The target is the Listeria UPF0122 protein MCOL2_17517.

Target sequence: MIFTKVYSLKKQKAYITLYYLDDFSLGEIAEEFEVSRQAVYDNIKRTEESLENYENKLGMLEKYTRREDLLQKLSKILENEPFYDKNIDLLLKELKEID

Starting binder: QSFARLLEEDPSAGGLKLFRHWSAFKEPYDRAMARSRSRKGRERVREEFRAALAKALKELGFKSPEEAKKKLIEFLLSEIDPLERAQ

In silico complex, binder last:
């Protein structure tokens, strides 16, 4: 597991460096590493997909965290008001659990 | 306004946008390289790619292709190996 992960990561870094830093084509990388052009392309595409997925998850987490923070602040403000009751508490709880 | 400024102000968002733009730019290069039948032909295609890339990167606000390549590689390597960096 650890060896396979480190080997896979080193190959990924090598492909990315040759492709973007040294302006190697997919065919040139394939020749250098004695693999198919498709294997090189797939590796680079998986890297692109991983970065896109990471950015999407980070954006969703940031929105979720901000919403939780705002709802907590709103709850604190409202709980000190004489009109605060169980109906308001239930609505705030439901808002926090949407999504 | 400029892409280079975005990268300085927000390296994560800027790095991803630079990566996407660069990747799309590389696709015509790869097709031209695959069609090239000789070493001299491939050398010519690479020279044309580098000139076009330099022009595009200057329009995006980078001072040089070397500056842009350095920033792109730093972004990609940091995102590929976050666990080893965190450890």
């Amino acid at each position: 597991m650890i060896f396979t992960k480190v080997y896979s990561l080193k190959k990924q870094k090598a492909y990315i460096t040759l492709y973007y830093l040294d302006d190697f084509s997919l065919g040139e990388i394939a020749e250098e590493f004695e693999v198919s052009r498709q294997a090189v392309y797939d590796n680079i595409k998986r890297t692109e997909e991983s970065l896109e997925n990471y950015e999407n998850k980070l954006g969703m987490l940031e929105k979720y965290t901000r919403r939780e923070d705002l709802l907590q602040k709103l709850s604190k403000i409202l709980e000190n008001e004489p009109f605060y009751d169980k109906n308001i508490d239930l609505l705030l709880k439901e808002l926090k659990e949407i999504d | 306004q400029s892409f280079a400024r975005l990268l300085e102000e927000d390296p994560s968002a800027g790095g991803l946008k630079l990566f996407r733009h660069w990747s799309a730019f590389k696709e015509p290069y790869d097709r031209a390289m695959a069609r090239s039948r000789s070493r001299k032909g491939r050398e010519r295609v690479r020279e044309e790619f580098r000139a076009a890339l330099a022009k595009a990167l200057k329009e995006l606000g980078f001072k040089s292709p070397e500056e842009a390549k350095k920033k792109l590689i730093e972004f990609l390597l940091s995102e590929i190996d976050p666990l080893e960096r965190a450890q």

All structures and binding effects here are predictions from computer-built interfaces, not measurements.

## Candidate 1: Lys69 to Tyr

In the Lys69 to Tyr variant, predicted recognition of the target is far poorer than in the starting design, our initial template. Lys69, on the binder's fourth helix, forms a salt bridge with target Asp23 and both touches Leu21 and hydrogen-bonds to its backbone. With Tyr, no reliable complex emerges. A neutral ring cannot replace the charge pairing, which may explain the drop.

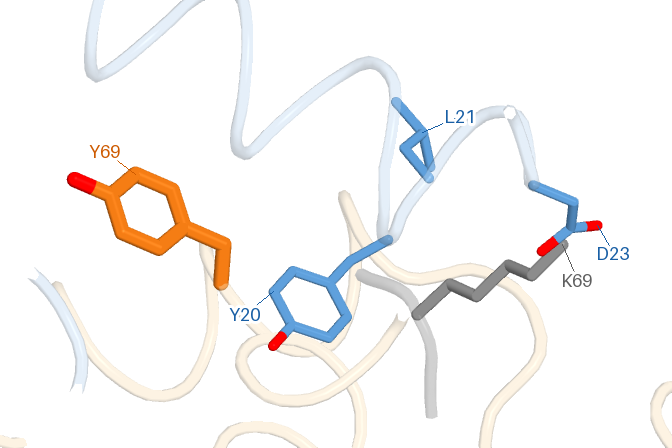
Lys69 to Tyr, overlaid on the earlier pose, with the old side chain gray, the new one orange, and target Tyr20, Leu21 and Asp23 blue. In every panel, a dashed line is a polar contact in that particular model; only those that persist from model to model count as bonds in the text.

## Candidate 2: Lys26 to Val, Asp30 to Tyr

Next to the template, the variant with Lys26 to Val and Asp30 to Tyr is predicted to bind much worse. On the binder's second helix, Lys26 hydrogen-bonds to the backbone of target Tyr19 and Phe24, and Asp30 to Tyr19 and the Leu26 backbone. The variant's placement is uncertain. Disrupting this polar network is a plausible cause, but the swaps cannot be judged separately.

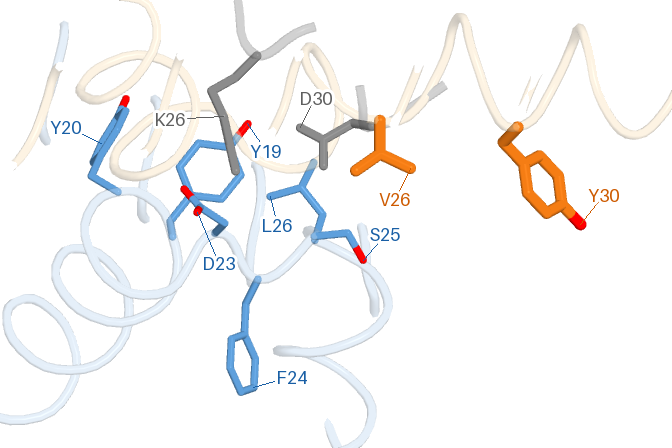
Lys26 to Val and Asp30 to Tyr, overlaid on the earlier pose near target Tyr19, Phe24 and Leu26.

## Candidate 3: Ile73 to Val, Glu79 to Ala

The variant with Ile73 to Val and Glu79 to Ala probably binds better, going by the prediction. Both swaps shorten fourth-helix side chains. Val73 keeps touching target Leu21 and trades Ile16 for Tyr20, while Ala79 stays against Leu51. Binder Leu76 gains contact with target Leu51 and binder Leu77 with Ile16, though Ser23 and Lys69 on the binder lose hydrogen bonds.

Smaller side chains may let the helix settle against this hydrophobic surface, but neither swap can take sole credit. Both go into the template.

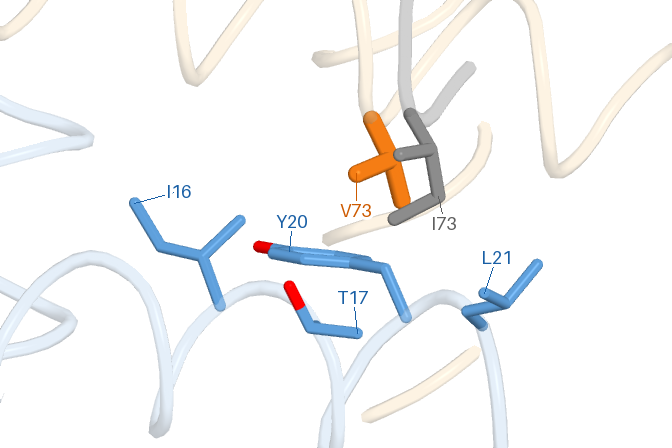
Ile73 to Val beside target Ile16, Thr17, Tyr20 and Leu21.

## Candidate 4: Phe19 to Lys

Checked in silico, Phe19 to Lys looks like a major downgrade. The ring of this second-helix residue rests against target Glu48 and Leu51, and without it the model finds no convincing arrangement. Lys might seem a natural partner for Glu48, but the site apparently needs a broad hydrophobic surface more than a charge.

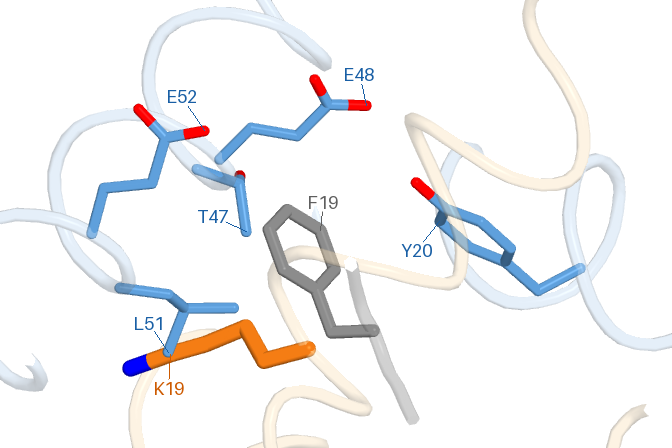
Phe19 to Lys, overlaid on the earlier pose near target Tyr20, Glu48 and Leu51.

## Candidate 5: Tyr29 to Leu, Ile80 to Leu

Carrying Tyr29 to Leu and Ile80 to Leu, the binder is expected to attach far less firmly. In the template, Tyr29 hydrogen-bonds to the backbone of target Asp23 and touches Ser25, while Ile80 sits among Leu9, Gln12, Ile16 and Thr47. The variant gives no trustworthy pose. Losing the Tyr hydroxyl is the more drastic chemical change, so I suspect position 29, without being able to isolate it.

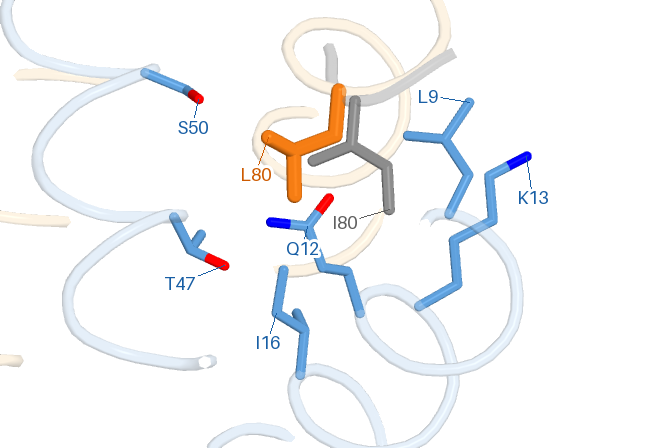
Ile80 to Leu among target Leu9, Gln12, Ile16 and Thr47.

## Candidate 6: Lys26 to Arg, Ile80 to Leu

Relative to the template, Lys26 to Arg with Ile80 to Leu weakens the predicted association. Arg26 keeps the backbone hydrogen bonds and adds another to target Tyr19, but Leu80 retains only Thr47 from the old pocket. Binder Tyr29, Asp30 and Met33 also lose contacts with target Ser25, Leu26 and Glu28, respectively. Small losses at both ends of the interface may add up, so the pair is dropped.

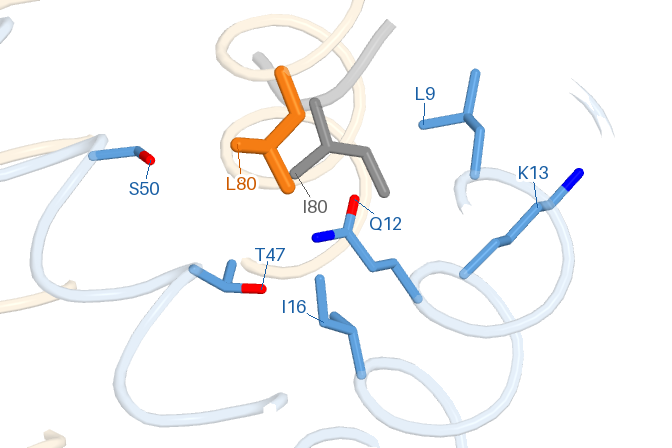
Ile80 to Leu with target Leu9, Gln12, Ile16, Thr47 and Ser50.

## Candidate 7: Pro82 to Arg

In the Pro82 to Arg variant, predicted recognition improves over the template. Pro82, late in the fourth helix, has no lasting target contact, whereas Arg forms a salt bridge with Glu55. Binder Ser12 also gains a hydrogen bond to Glu55, although binder Phe19, Phe75 and Leu76 lose touch with target Leu51. The new charge pair likely helps, and removing a proline may steady the helix. Arg82 is carried forward.

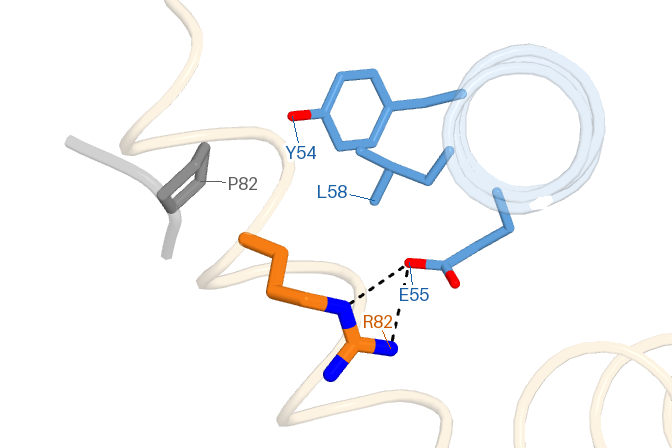
Pro82 to Arg beside target Tyr54, Glu55 and Leu58.

## Candidate 8: Ala34 to Val, Glu84 to Lys

Next to the template, the variant with Ala34 to Val and Glu84 to Lys is predicted to bind about equally well. Val34, on the second helix, turns a glancing contact with target Arg37 into proper packing. Near the binder's C-terminus, Lys84 gives up the salt bridge to target Lys5 and touches Leu9 instead. The effects may cancel, or both may be small. Neither swap is kept.

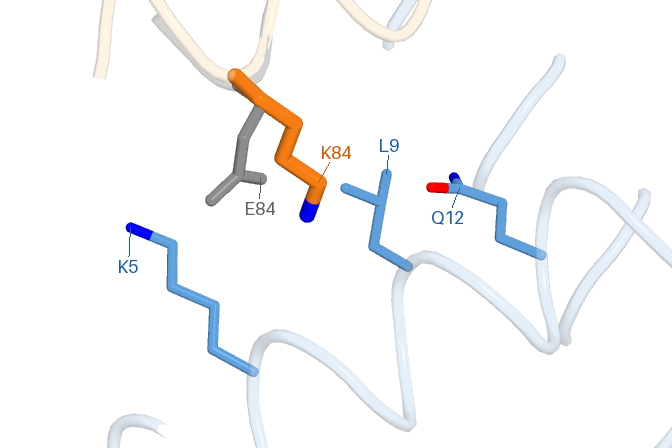
Glu84 to Lys near target Lys5, Leu9 and Gln12.

## Candidate 9: Leu16 to Tyr, Arg46 to Tyr

The variant with Leu16 to Tyr and Arg46 to Tyr is predicted to bind far worse. Binder Leu16 lies against target Glu52 and Glu55. Arg46, on the third helix, pairs with target Glu28 and hydrogen-bonds to the Asp23 backbone. No dependable complex comes out for the variant. Crowding at 16, lost charge at 46, or both could be responsible.

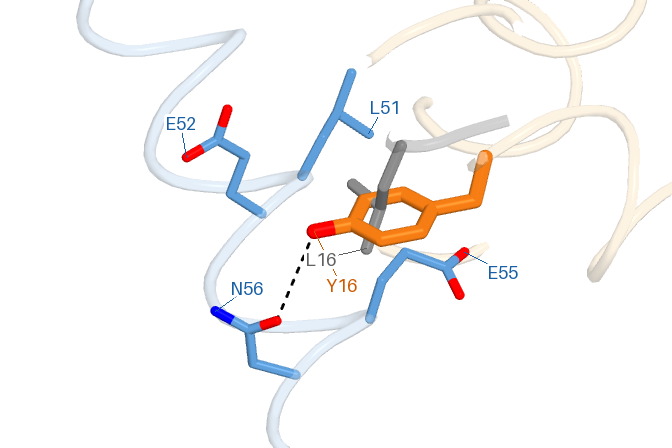
Leu16 to Tyr, overlaid on the earlier pose near target Leu51, Glu52, Glu55 and Asn56.

## Candidate 10: Phe75 to Tyr

Checked in silico, Phe75 to Tyr looks like a wash. This fourth-helix Phe has no persistent target contact in the template. The added hydroxyl reaches target Glu55, while binder Ile80 loses contact with Leu51. An exposed hydrogen bond competes with water and may be worth little here. Phe75 stays.

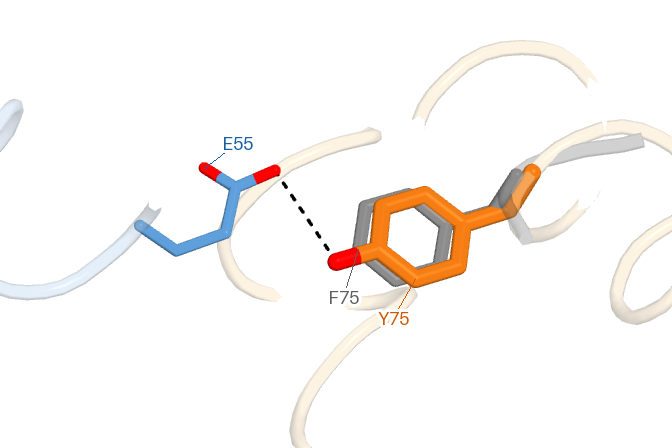
Phe75 to Tyr next to target Glu55.

## Candidate 11: Lys26 to Arg

Carrying only Lys26 to Arg, the binder is expected to attach with about equal firmness. Arg preserves the hydrogen bonds to the backbone of target Tyr19 and Phe24, though not the contact with Tyr20. Binder Arg50 gains a hydrogen bond to the target's Asp22 backbone, while binder Tyr29, Asp30 and Met33 slip as in candidate 6. Either long, positive donor seems to serve, and the template keeps Lys.

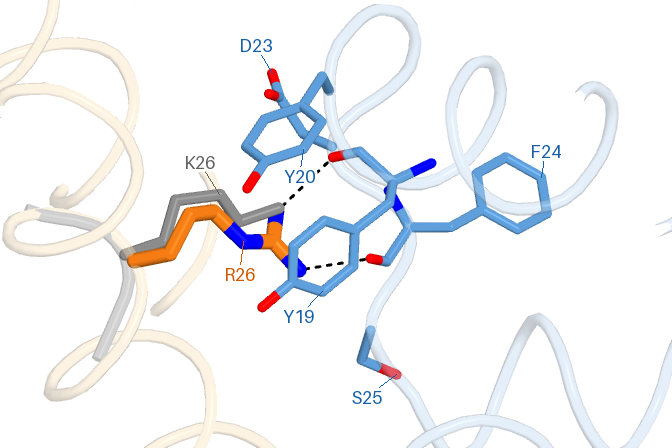
Lys26 to Arg near target Tyr19, Tyr20 and Phe24, with the old binder overlaid on the new pose.

## Candidate 12: Leu16 to Gln

Relative to the template, Leu16 to Gln greatly weakens the predicted association. The Leu contacts with target Glu52 and Glu55 give way to an unresolved binding mode. Although those neighbors are acidic, their side chains have nonpolar stems that Leu can cover. Together with the Tyr result, this suggests a preference for a medium-sized aliphatic residue.

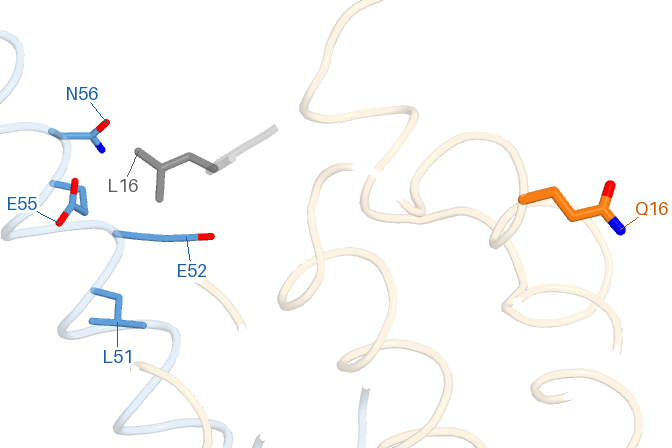
Leu16 to Gln, overlaid on the earlier pose beside target Leu51, Glu52 and Glu55.

## Candidate 13: Lys26 to Arg, Arg46 to Lys

With Lys26 to Arg and Arg46 to Lys, predicted recognition is about equal to the template's. Arg26 again holds the target backbone. Lys46 keeps the salt bridge to target Glu28 but drops the hydrogen bond to the Asp23 backbone, and binder Arg20 gains one to Asn56. Positive charge seems to matter more at 46 than the exact side chain. The template is unchanged.

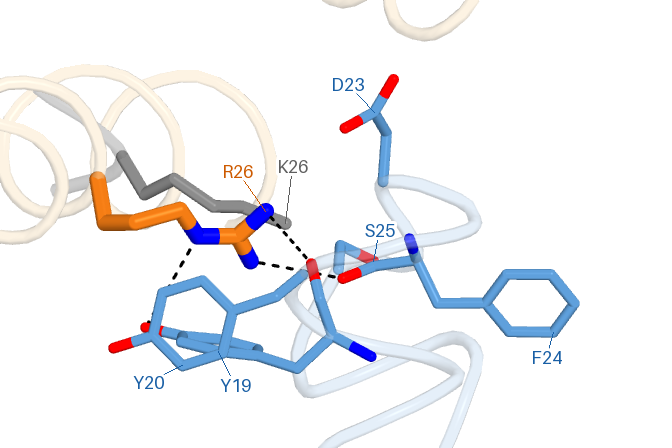
Lys26 to Arg alongside target Tyr19, Tyr20, Asp23, Phe24 and Ser25.

## Candidate 14: Asp30 to Phe

Next to the template, the Asp30 to Phe variant is predicted to bind much worse. The ring touches target Tyr19 and Leu26 and even reaches Tyr41, but the Asp hydrogen bonds to Tyr19 and the Leu26 backbone vanish. Binder Lys26 also loses its bond to the Phe24 backbone. Extra hydrophobic contact apparently cannot replace this polar fit, a reading that also suits Tyr30 in candidate 2.

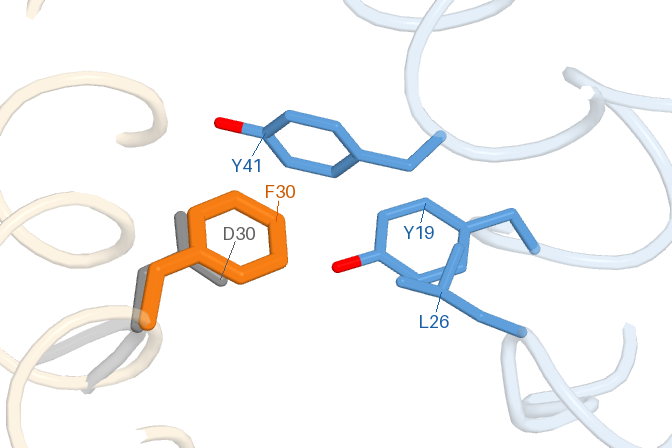
Asp30 to Phe among target Tyr19, Leu26 and Tyr41, with the old binder overlaid on the new pose.

## Candidate 15: Ser12 to Arg

The Ser12 to Arg variant probably binds better, according to the model. Early in the second helix, Ser12 merely hydrogen-bonds to target Glu55. Arg forms salt bridges with Glu55 and Glu62 and lies along Leu58. Binder Leu76 regains target Leu51, while binder Ile80 loses Gln12 and Leu51. A long, positive side chain seems well matched to this acidic stretch with a leucine in its middle. Arg12 joins the template.

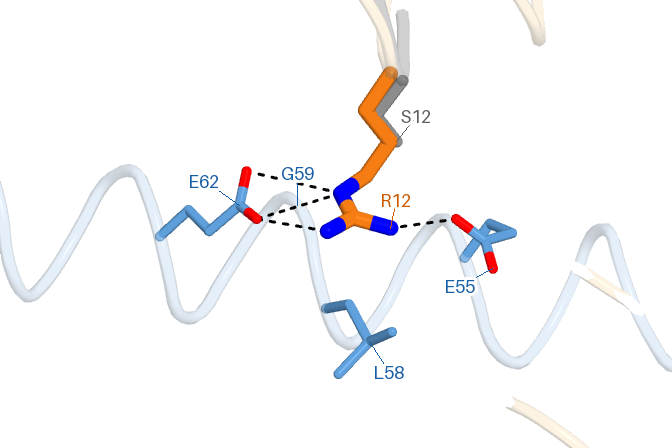
Ser12 to Arg beside target Glu55, Leu58, Gly59 and Glu62.

## Candidate 16: Lys69 to Met

Checked in silico, Lys69 to Met looks like a severe downgrade. Met only grazes target Tyr20 and Leu21, and the salt bridge to Asp23 is gone. Binder Leu72 and Val73 lose Tyr20 too. Met is close to Lys in shape but uncharged, so this result and candidate 1 both point to the charge as what matters.

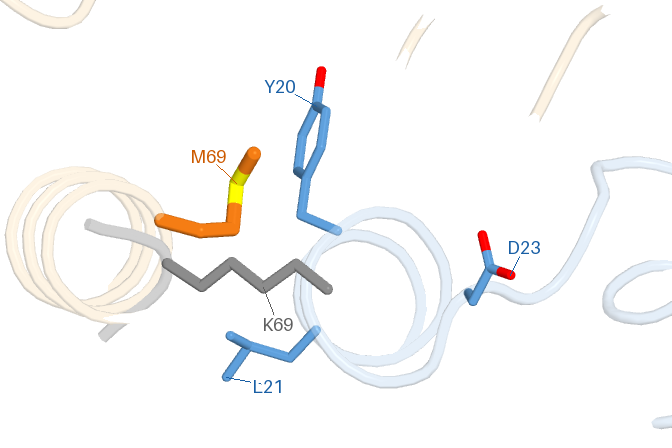
Lys69 to Met near target Tyr20, Leu21 and Asp23.

## Candidate 17: Ile80 to Leu

Carrying only Ile80 to Leu, the binder is expected to attach about as firmly as the template. Leu keeps the contacts with target Lys13 and Thr47 and adds Gln12 and Leu51, to no clear benefit, so Ile stays. This makes Tyr29 to Leu a likelier culprit in candidate 5. The drop in candidate 6 remains unexplained: each of its swaps is neutral alone, though on later templates.

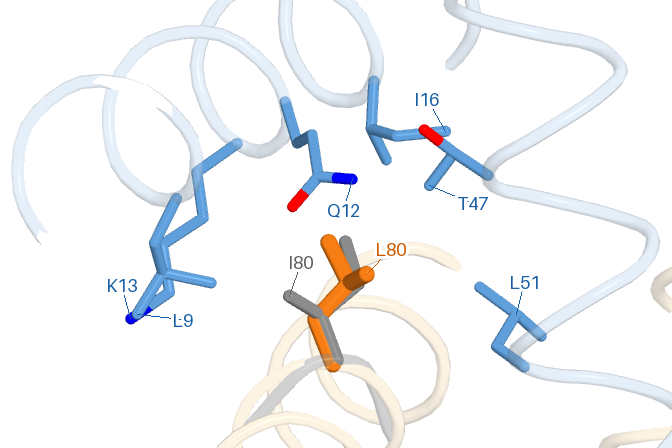
Ile80 to Leu among target Gln12, Lys13, Thr47 and Leu51.

## Candidate 18: Phe19 to Asn, Glu84 to Lys

Relative to the template, Phe19 to Asn with Glu84 to Lys sharply weakens the predicted association. Binder Phe19 contacts target Tyr20 and Glu48, and Glu84 pairs with target Lys5. The variant cannot be placed with any certainty. Lys84 was tolerated in candidate 8, whereas replacing Phe19 alone was costly, so the missing ring is the likelier cause.

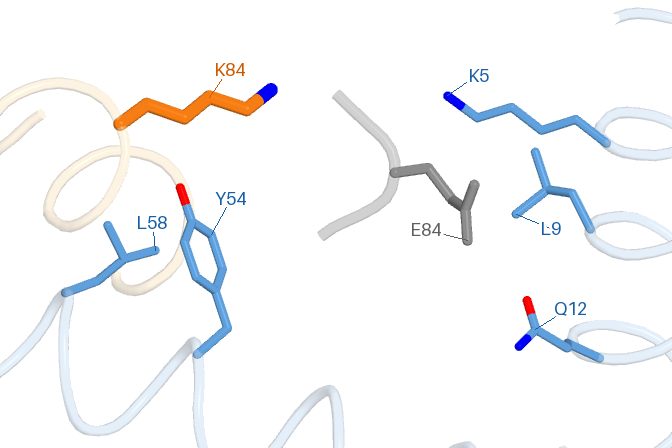
Glu84 to Lys, overlaid on the earlier pose near target Lys5, Leu9 and Gln12.

## What this target wants

The best design is candidate 15, combining Ser12 to Arg, Ile73 to Val, Glu79 to Ala and Pro82 to Arg. It is predicted to bind far better than the start, with a confidently modelled interface.

Final binder: QSFARLLEEDPRAGGLKLFRHWSAFKEPYDRAMARSRSRKGRERVREEFRAALAKALKELGFKSPEEAKKKLVEFLLSAIDRLERAQ

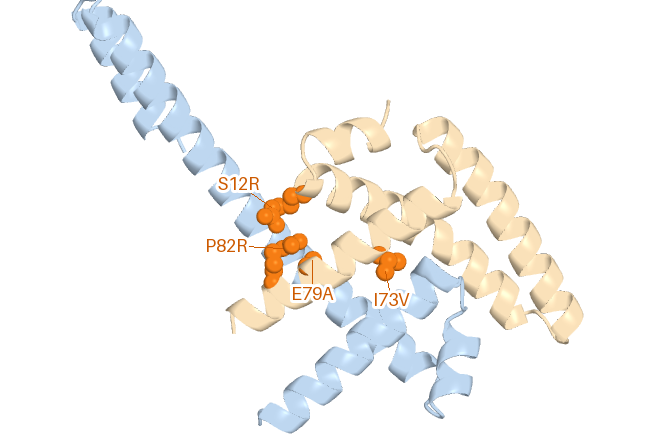
The final complex, with the target pale blue, the binder pale orange, and side chains changed from the start as orange spheres.

The predictions favor a hydrophobic center with positive residues on either side. In the center, keep an aromatic ring at binder position 19, against target Tyr20 and Glu48, and Leu at 16. The fourth helix covers target Ile16, Tyr20, Leu21 and Leu51 with aliphatic side chains, where the smaller Val73 and Ala79 are favored as a pair. Position 80 accepts Ile or Leu in the final setting.

On one side, the predictions favor Arg at binder positions 12 and 82, facing the acidic stretch around target Glu55 and Glu62. On the other, the target's loop from Asp23 to Ser25 and its neighbors call for a precise polar fit: Lys69 for Asp23, Lys or Arg at 46 for Glu28, Lys or Arg at 26 for the backbone, and Asp30 for Tyr19 and Leu26. Binder Tyr29 is probably worth keeping too.

Avoid neutralizing binder position 69, putting a ring at 30, or making 16 or 19 polar. Extra contacts alone, like those of Tyr75 or Leu80, bring no predicted gain.